# Antibody Fv designs against a Mangrovibacter PAAR repeat-containing protein

Target sequence: MIRQRVIRLGDKLSRGGSVTQASGALFGGIPVVLAGDQALCAIHGPTVVTEGYPGWIMNGRLVAVEQCHTQCGCSLISSLADAGVC

Starting Fv, numbered sequentially along each chain: VH: QVQLVQSGAEVKKPGASVKVSCKASGYTFTSYTISWVRQAPGQGIEWMGWIIIRYGMTNYAQKVQGRVTMTTDRSTSTAYMDLRSLRSDDTAVYYCARGYFDDDSFFFDGGSLDVWGQGTTVTVSS VL: DVVMTQSPLSLPVTLGQPASISCRSSQSLRFKDEGTYLNWFQQRPGQSPRRLIYKVSNRDSGVPDRFSGSGSGTDFTLKISRVEAEDVGFYYCMQNLYIPYTFGGGTKVEIK

Folding the sequences together gives this model.
Amino acid sequence: MIRQRVIRLGDKLSRGGSVTQASGALFGGIPVVLAGDQALCAIHGPTVVTEGYPGWIMNGRLVAVEQCHTQCGCSLISSLADAGVC
Amino acid sequence: QVQLVQSGAEVKKPGASVKVSCKASGYTFTSYTISWVRQAPGQGIEWMGWIIIRYGMTNYAQKVQGRVTMTTDRSTSTAYMDLRSLRSDDTAVYYCARGYFDDDSFFFDGGSLDVWGQGTTVTVSS
Amino acid sequence: DVVMTQSPLSLPVTLGQPASISCRSSQSLRFKDEGTYLNWFQQRPGQSPRRLIYKVSNRDSGVPDRFSGSGSGTDFTLKISRVEAEDVGFYYCMQNLYIPYTFGGGTKVEIK
């Protein structure tokens, strides 16, 4: 039961806002977010993704997955989880 | 039945290359990863890297970075590991092993290594 | 690289008696709420490795219930409650949280 969903461009932050930069390869037509990519928090303003999954490196950087944090302390929410609600 | 069957033993000289194959059966090849590991005589197990088959993406251990290439042929459900510039300390049994990849979430656990091939002995000597 | 340290290196055991193998990682193998990325493998003489346990304590299908795993963070244990002749071989712990994935040095289980 290993379900760490990847974060892709436009995925949401826990306090509102979204990831605004994604430097990874396309997965399902949407680029994957890597640690260091930029985000905009609805509460804290511009921020960056600071964490990633250390078991997957893309372009020398960690792939961001659900529960990873931004510098402002928000967590990332995968849109792939929202697809499972239907 | 899930099965990984590897190519036969190889004897090589220093400076040569070797390409080991790993044919998968009994499951959807493109929905998983393949890792390559090796075990030198009388020594432990060393992970070399993985490939996400659906996307052709790889991560290699730094120790073999630059000398290894991992590829697949989806039409034959076969993974390949090509190790170049061989040295005597590359003498080992090389294994392929299957890792997990979730098509729905694009999450993977390339190190799960739940099914292993039978191993391929590569001997590098002058 | 994460260093995986196993003890003992050699474990002679009497048939029917318990065996216990320790594994320690140089850093925590826990990732968020997903779990702890520690696995155990068995390699019988002349065979390829076989996974016994994943995520610390989950037995794979077909693995006898005499095998159990436990631990947290950096300290882990594989137990065999009653050693059988078929349990002879090498046992390896392995972490798959950090690239490169790394194995312990192995523990040889043998019947004395």

All structures and binding outcomes here were predicted from computer models, not measured.

## VH Phe108 to Lys

VH Phe108, in CDR-H3, rested against the target's Trp56. Its replacement with lysine came out behind the starting design in the prediction. Lysine found no lasting partner, and VH Phe106 traded the target's Phe27 and Gly28 for Tyr53 and Trp56. A charged side chain probably suited this hydrophobic spot poorly.

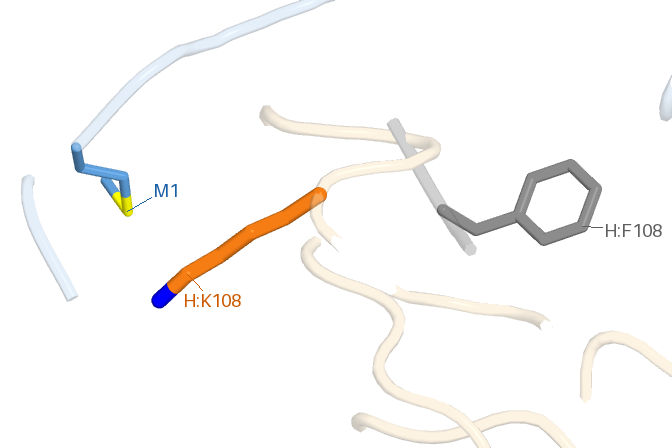
VH Phe108 to Lys near target Met1, with the old binder overlaid on the new pose, the old side chain gray, the new one orange and the target blue. The close-ups each come from a single predicted structure, whose polar contacts are dashed; the discussion ignores those that don't recur across predictions.

## VH Phe108 to Met and VL Ile99 to Ala

This design changed the same Trp56 contact along with VL Ile99, which touched the target's Gly55 and Ile57 and hydrogen-bonded to Pro54, backbone to backbone. Computed binding went down. Methionine only grazed the target's Gln4 and Tyr53, while alanine kept the backbone bond but lost Ile57. Either loss of nonpolar contact could have been responsible.

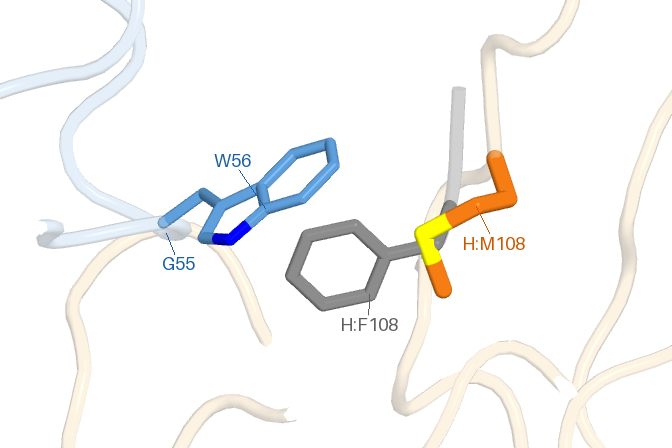
VH Phe108 to Met, with target Gly55 and Trp56.

## VH Trp50 to Ile

VH Trp50, in CDR-H2, lay against the target's Trp56. Isoleucine there brought a large predicted loss. The complex could not be modelled reliably, so the new contacts were unknown, but the smaller side chain may have been unable to replace the broad indole surface.

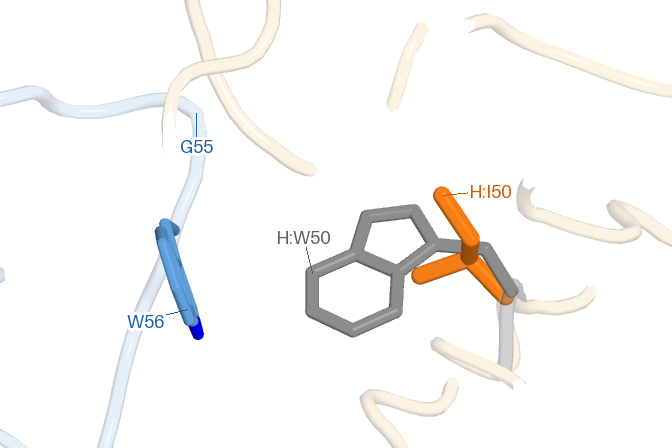
VH Trp50 to Ile, overlaid on the earlier pose, with target Gly55 and Trp56.

## VL Lys55 to Arg

VL Lys55, in CDR-L2, just brushed the target's Met1 and Ile2. Arginine was predicted to be harmless but no improvement. It settled against Ile2 and kept the positive charge, apparently too modest a change to matter. The starting design remained the current lead.

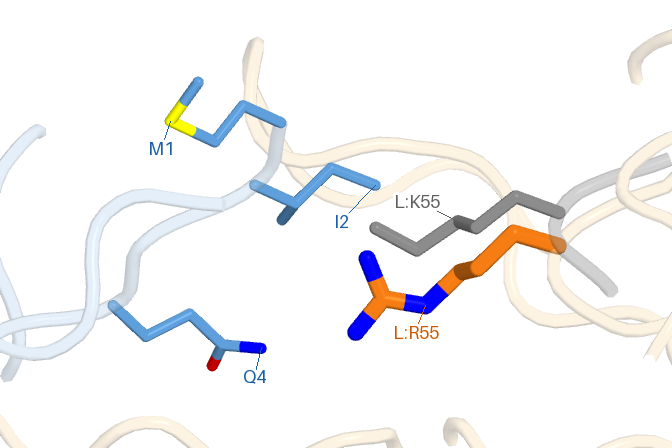
VL Lys55 to Arg, with target Met1, Ile2 and Gln4.

## VH Phe101 to Ser and VH Phe108 to Leu

These CDR-H3 phenylalanines contacted the target's Phe27 and Trp56, respectively. Replacing both was predicted to weaken binding greatly. Serine made no persistent contact, leucine lay against the target's Tyr53, and VH Met57 also lost Phe27. Uncovering Phe27 was a plausible cause, though this design alone could not separate the replacements.

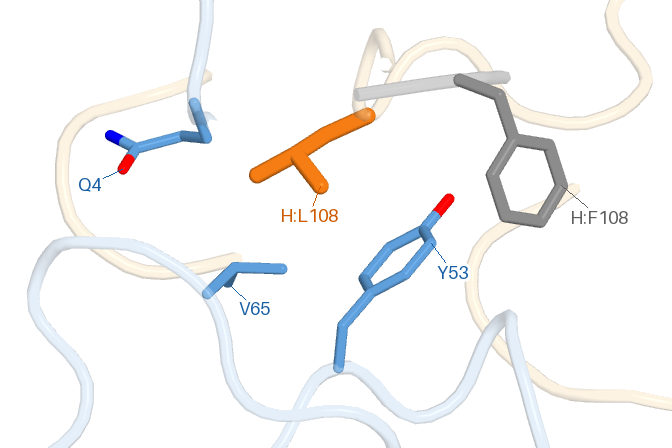
VH Phe108 to Leu, with the old binder overlaid on the new pose, near target Gln4, Tyr53 and Val65.

## VH Ile52 to Tyr

VH Ile52, in CDR-H2, touched the target's Trp56. Tyrosine came out behind in the prediction. Its ring met the target's Phe27 instead, while VH Phe101 picked up Trp56. The bulkier residue may have fitted this aromatic cluster less well than compact isoleucine.

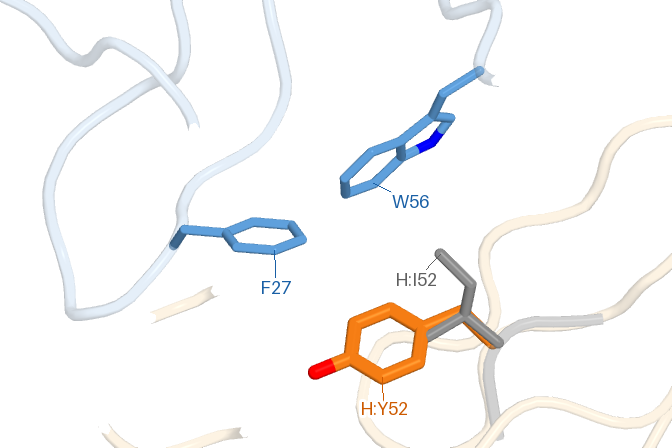
VH Ile52 to Tyr, with target Phe27 and Trp56.

## VH Tyr55 to Ala and VL Tyr101 to Lys

VH Tyr55 leaned on the target's Phe27, and VL Tyr101 hydrogen-bonded to the backbone of its Gly55. The paired replacement gave a predicted loss. Each new residue kept only a faint contact with the old partner, and VH Met57 left Phe27. The missing ring contact, the missing hydrogen bond or both could explain the result.

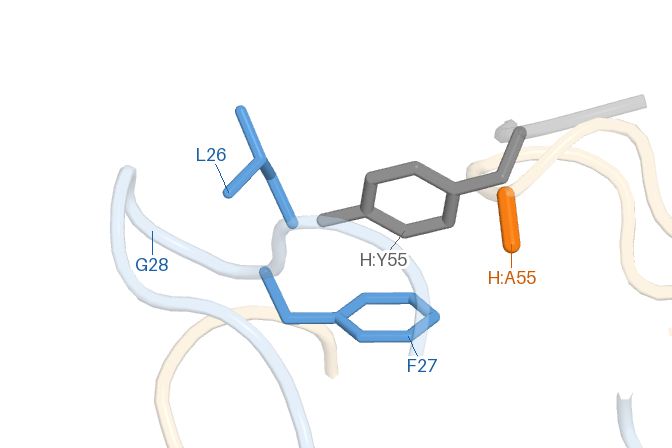
VH Tyr55 to Ala, with target Leu26, Phe27 and Gly28.

## VL Phe31 to Val

VL Phe31, in CDR-L1, nestled among the target's Gln4, Gly52, Tyr53, Pro54 and Val65. With valine, computed binding fell sharply. No trustworthy pose emerged, but valine was probably too small to span that surface.

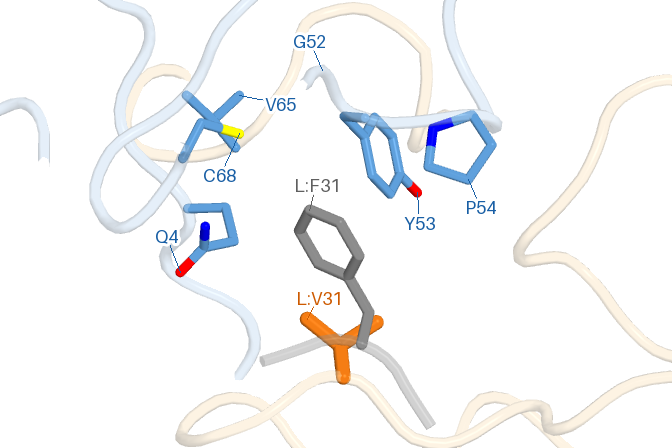
VL Phe31 to Val, overlaid on the earlier pose, with target Gln4, Gly52, Tyr53, Pro54 and Val65.

## VH Phe108 to Leu

Here leucine alone replaced the phenylalanine beside the target's Trp56. The design came out ahead in the prediction and became the current lead. Leucine kept the Trp56 contact and gained a backbone hydrogen bond to the target's Tyr53, and VH Phe101 also reached Trp56. A smaller, branched hydrophobe may have let the loop sit closer. This also implicated VH Ser101 in the earlier paired loss.

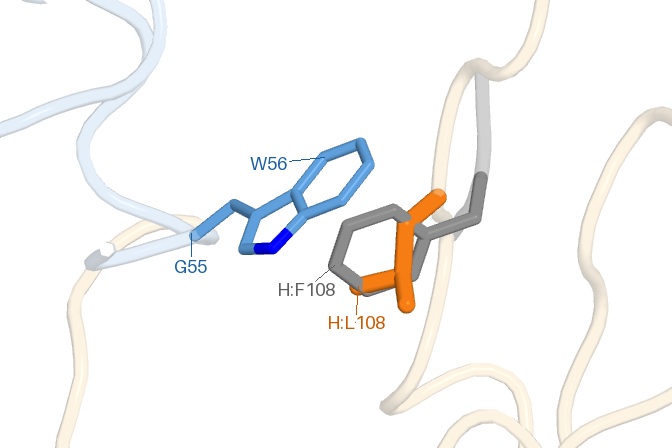
VH Phe108 to Leu, with target Gly55 and Trp56.

## VH Asp104 to Val

VH Asp104, in CDR-H3, made only glancing contact with the target's Leu80. Valine left computed binding essentially unchanged and was not kept. It skimmed the target's Leu80 and Ala81, probably too lightly for its nonpolar character to count.

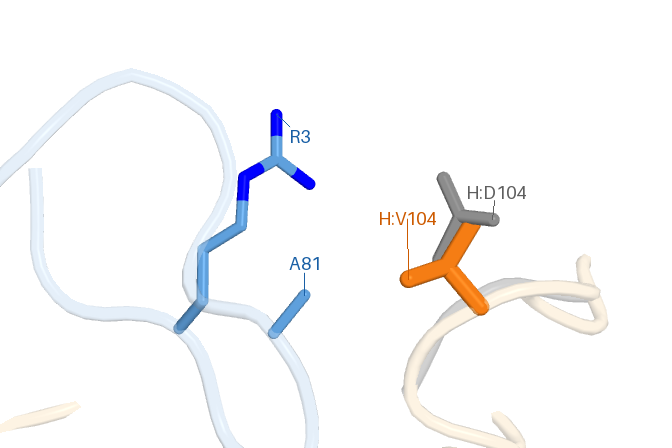
VH Asp104 to Val, with target Arg3 and Ala81.

## VL Tyr101 to Phe

VL Tyr101, in CDR-L3, hydrogen-bonded to the backbone of the target's Gly55. Phenylalanine was predicted to be very harmful. The ring still touched Gly55, but the bond was gone, and VH Trp50, Met57 and Ser105 lost their respective contacts with target Trp56, Phe27 and Arg5. The hydroxyl, also absent with lysine, apparently helped position the wider interface.

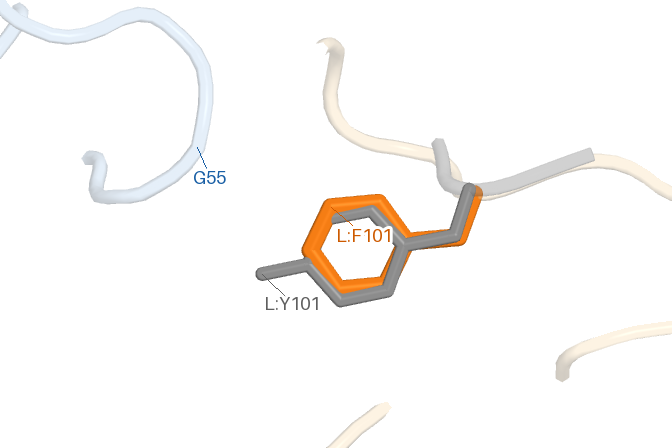
VL Tyr101 to Phe, with target Gly55.

## VL Phe31 to Ile

Isoleucine took the place of the ring lying against the target's Gly52 to Pro54 stretch and Val65. The design fell far behind the current lead in the prediction. As with valine, no dependable pose resulted, suggesting that a somewhat larger aliphatic group could not substitute for a flat ring.

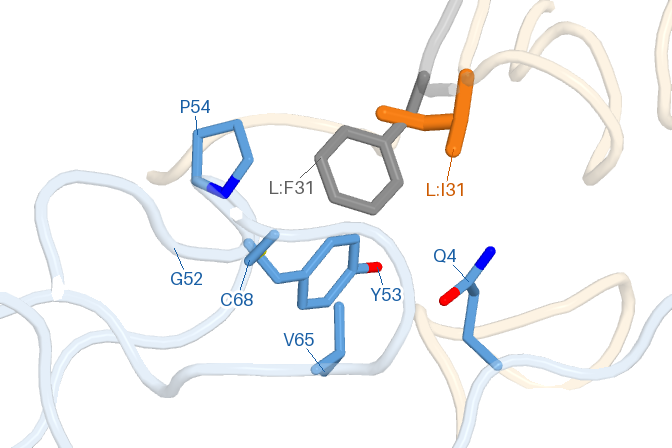
VL Phe31 to Ile, overlaid on the earlier pose, with target Gln4, Gly52, Tyr53, Pro54 and Val65.

## VH Asp104 to Val and VL Glu34 to Asp

VH Asp104 grazed the target's Leu80, while VL Glu34, in CDR-L1, touched its Gln4. Together the replacements yielded a predicted gain, and both entered the current lead. Valine now sat against the target's Ala81, and the shorter aspartate retained Gln4. Since valine alone had been neutral, the gain probably came from aspartate or the combination, although the contacts did not show how.

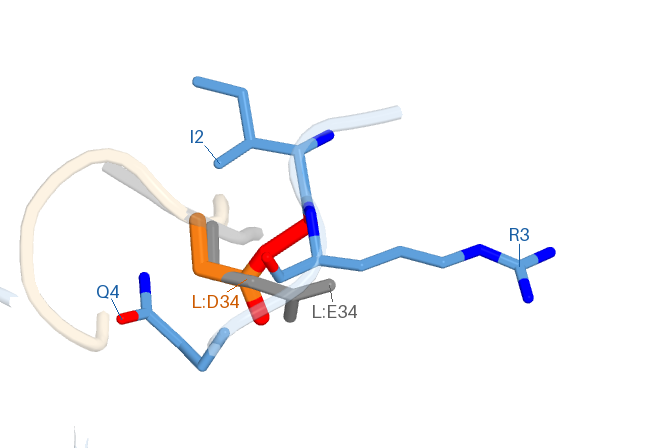
VL Glu34 to Asp, with target Ile2, Arg3 and Gln4.

## VL Lys32 to Ser

VL Lys32, in CDR-L1, formed a salt bridge with the target's Glu51 and lay along its Gln67. Computed binding dropped steeply with serine. The pose was uncertain, but a short, neutral side chain could supply neither the charge nor the reach that the salt bridge required.

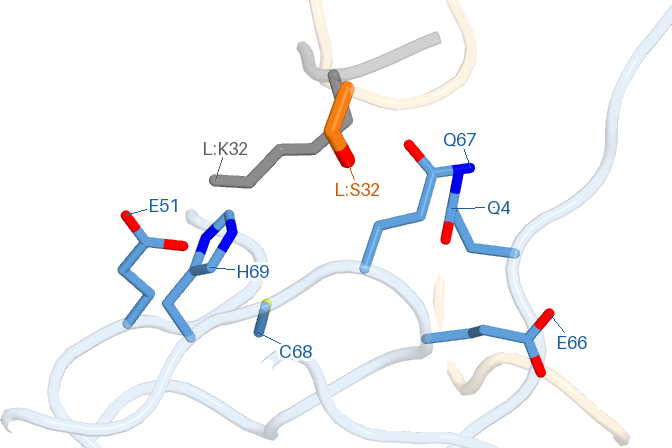
VL Lys32 to Ser, overlaid on the earlier pose, with target Glu51 and Gln67.

## VL Phe31 to Met and VL Asn96 to Leu

VL Phe31 covered the target's Gly52 to Pro54 stretch, whereas VL Asn96, in CDR-L3, scarcely met its Tyr53. The pair produced a large predicted loss, with no reliable pose. The earlier results at position 31 made the missing ring the likelier cause, though leucine was never tested alone.

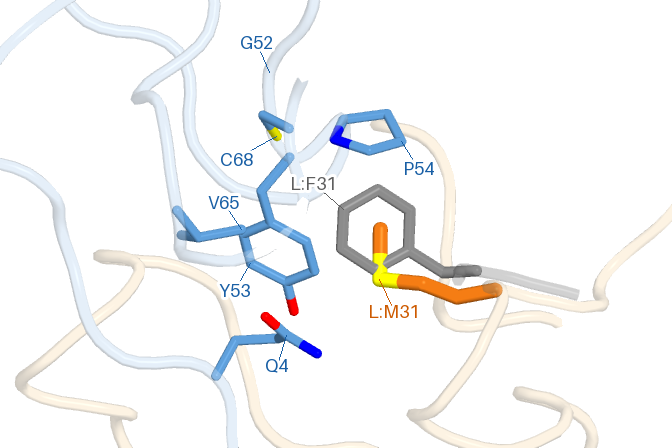
VL Phe31 to Met, overlaid on the earlier pose, with target Gln4, Gly52, Tyr53, Pro54 and Val65.

## VL Asn96 to Tyr

Tyrosine replaced the asparagine at the fringe of the target's Tyr53. The design came out level in the prediction and was not carried forward. Tyrosine touched Tyr53 just as lightly, while VH Val104 gained the target's Ala83. Position 96 seemed to have room for a ring but little use for one.

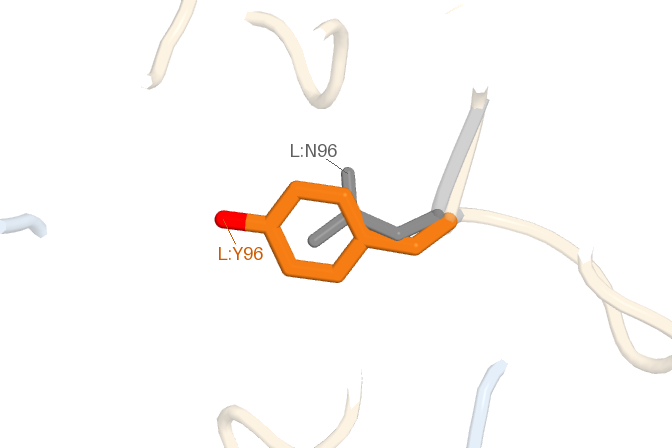
VL Asn96 to Tyr, with no target residue near enough to draw.

## VH Ile53 to Pro

VH Ile53, in CDR-H2, had no lasting contact with the target. Proline was predicted to strengthen binding and joined the current lead. It had no lasting contact either, but neighboring VH Ile52 gained the target's Phe27. By restricting the backbone, proline may have held the loop in a better shape.

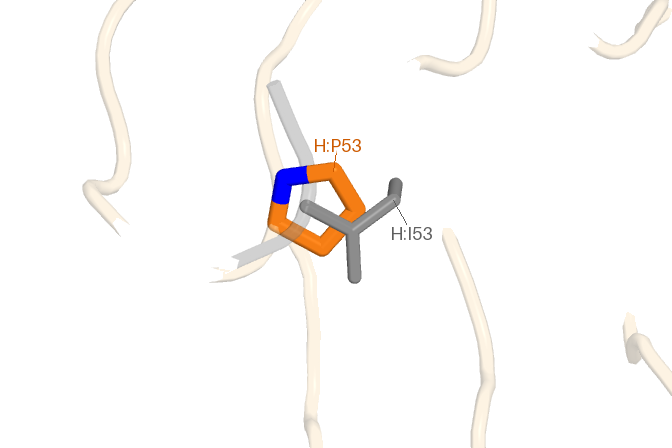
VH Ile53 to Pro, with no target residue near enough to draw.

## VH Phe106 to Trp and VH Asp109 to Gln

In CDR-H3, VH Phe106 contacted the target's Val6, Phe27, Gly28 and Leu80, and VH Asp109 brushed its Tyr53. Computed binding went down with the pair. Tryptophan exchanged Gly28 and Leu80 for the target's Ala25, Val32 and Trp56, and glutamine only skimmed its Arg3. VH Asp102 gained a salt bridge to Arg3, but VH Ile52, Tyr55 and Met57 all lost Phe27. The larger ring may have displaced CDR-H2, although neither replacement was isolated.

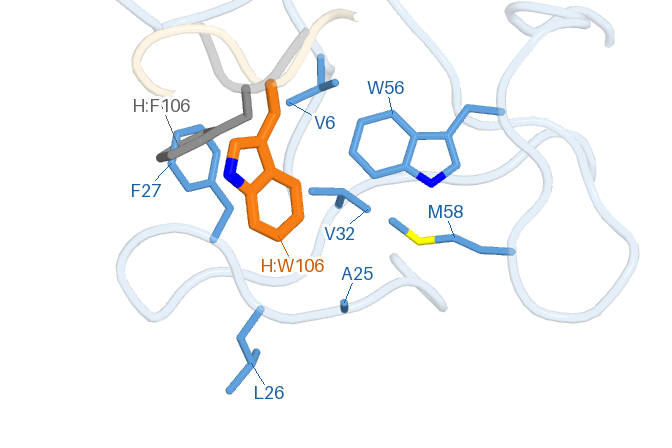
VH Phe106 to Trp, with target Val6, Ala25, Phe27, Val32 and Trp56.

## The overall lead and the target's preferences

The best design carried VH Ile53 to Pro, Asp104 to Val and Phe108 to Leu, plus VL Glu34 to Asp. It came out far ahead of the start in the prediction, with a confidently modelled interface.

Final sequence: VH: QVQLVQSGAEVKKPGASVKVSCKASGYTFTSYTISWVRQAPGQGIEWMGWIIPRYGMTNYAQKVQGRVTMTTDRSTSTAYMDLRSLRSDDTAVYYCARGYFDDVSFFLDGGSLDVWGQGTTVTVSS VL: DVVMTQSPLSLPVTLGQPASISCRSSQSLRFKDDGTYLNWFQQRPGQSPRRLIYKVSNRDSGVPDRFSGSGSGTDFTLKISRVEAEDVGFYYCMQNLYIPYTFGGGTKVEIK

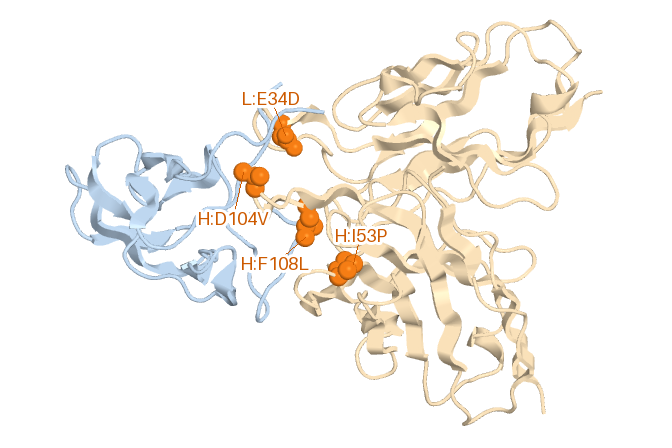
The final complex, with the target pale blue, the binder pale orange and side chains that differ from the start as orange spheres.

The predictions favored hydrophobic cover for the target's Phe27 and Trp56, with large rings at VH Trp50 and Phe101 and compact, branched side chains at VH Ile52 and Leu108. VH Tyr55 and Phe106 also served this patch, though both were changed only in pairs. Proline at VH 53 seemed to help indirectly.

Around the target's Glu51 to Gly55, the predictions favored an aromatic ring at VL Phe31, a long positive side chain at VL Lys32 and the hydroxyl of VL Tyr101. VL Leu97 and Ile99 added backbone hydrogen bonds there. VL Asp34 beside the target's Gln4 was favored in combination with VH Val104, while VL 55, VL 96 and VH 104 tolerated the single replacements tried.

The changes to avoid, by these predictions, were aliphatic substitutes for VL Phe31 or VH Trp50, lysine at VH 108, extra bulk at VH 52, and loss of the salt bridge to the target's Glu51 or the hydrogen bond from VL Tyr101 to its Gly55.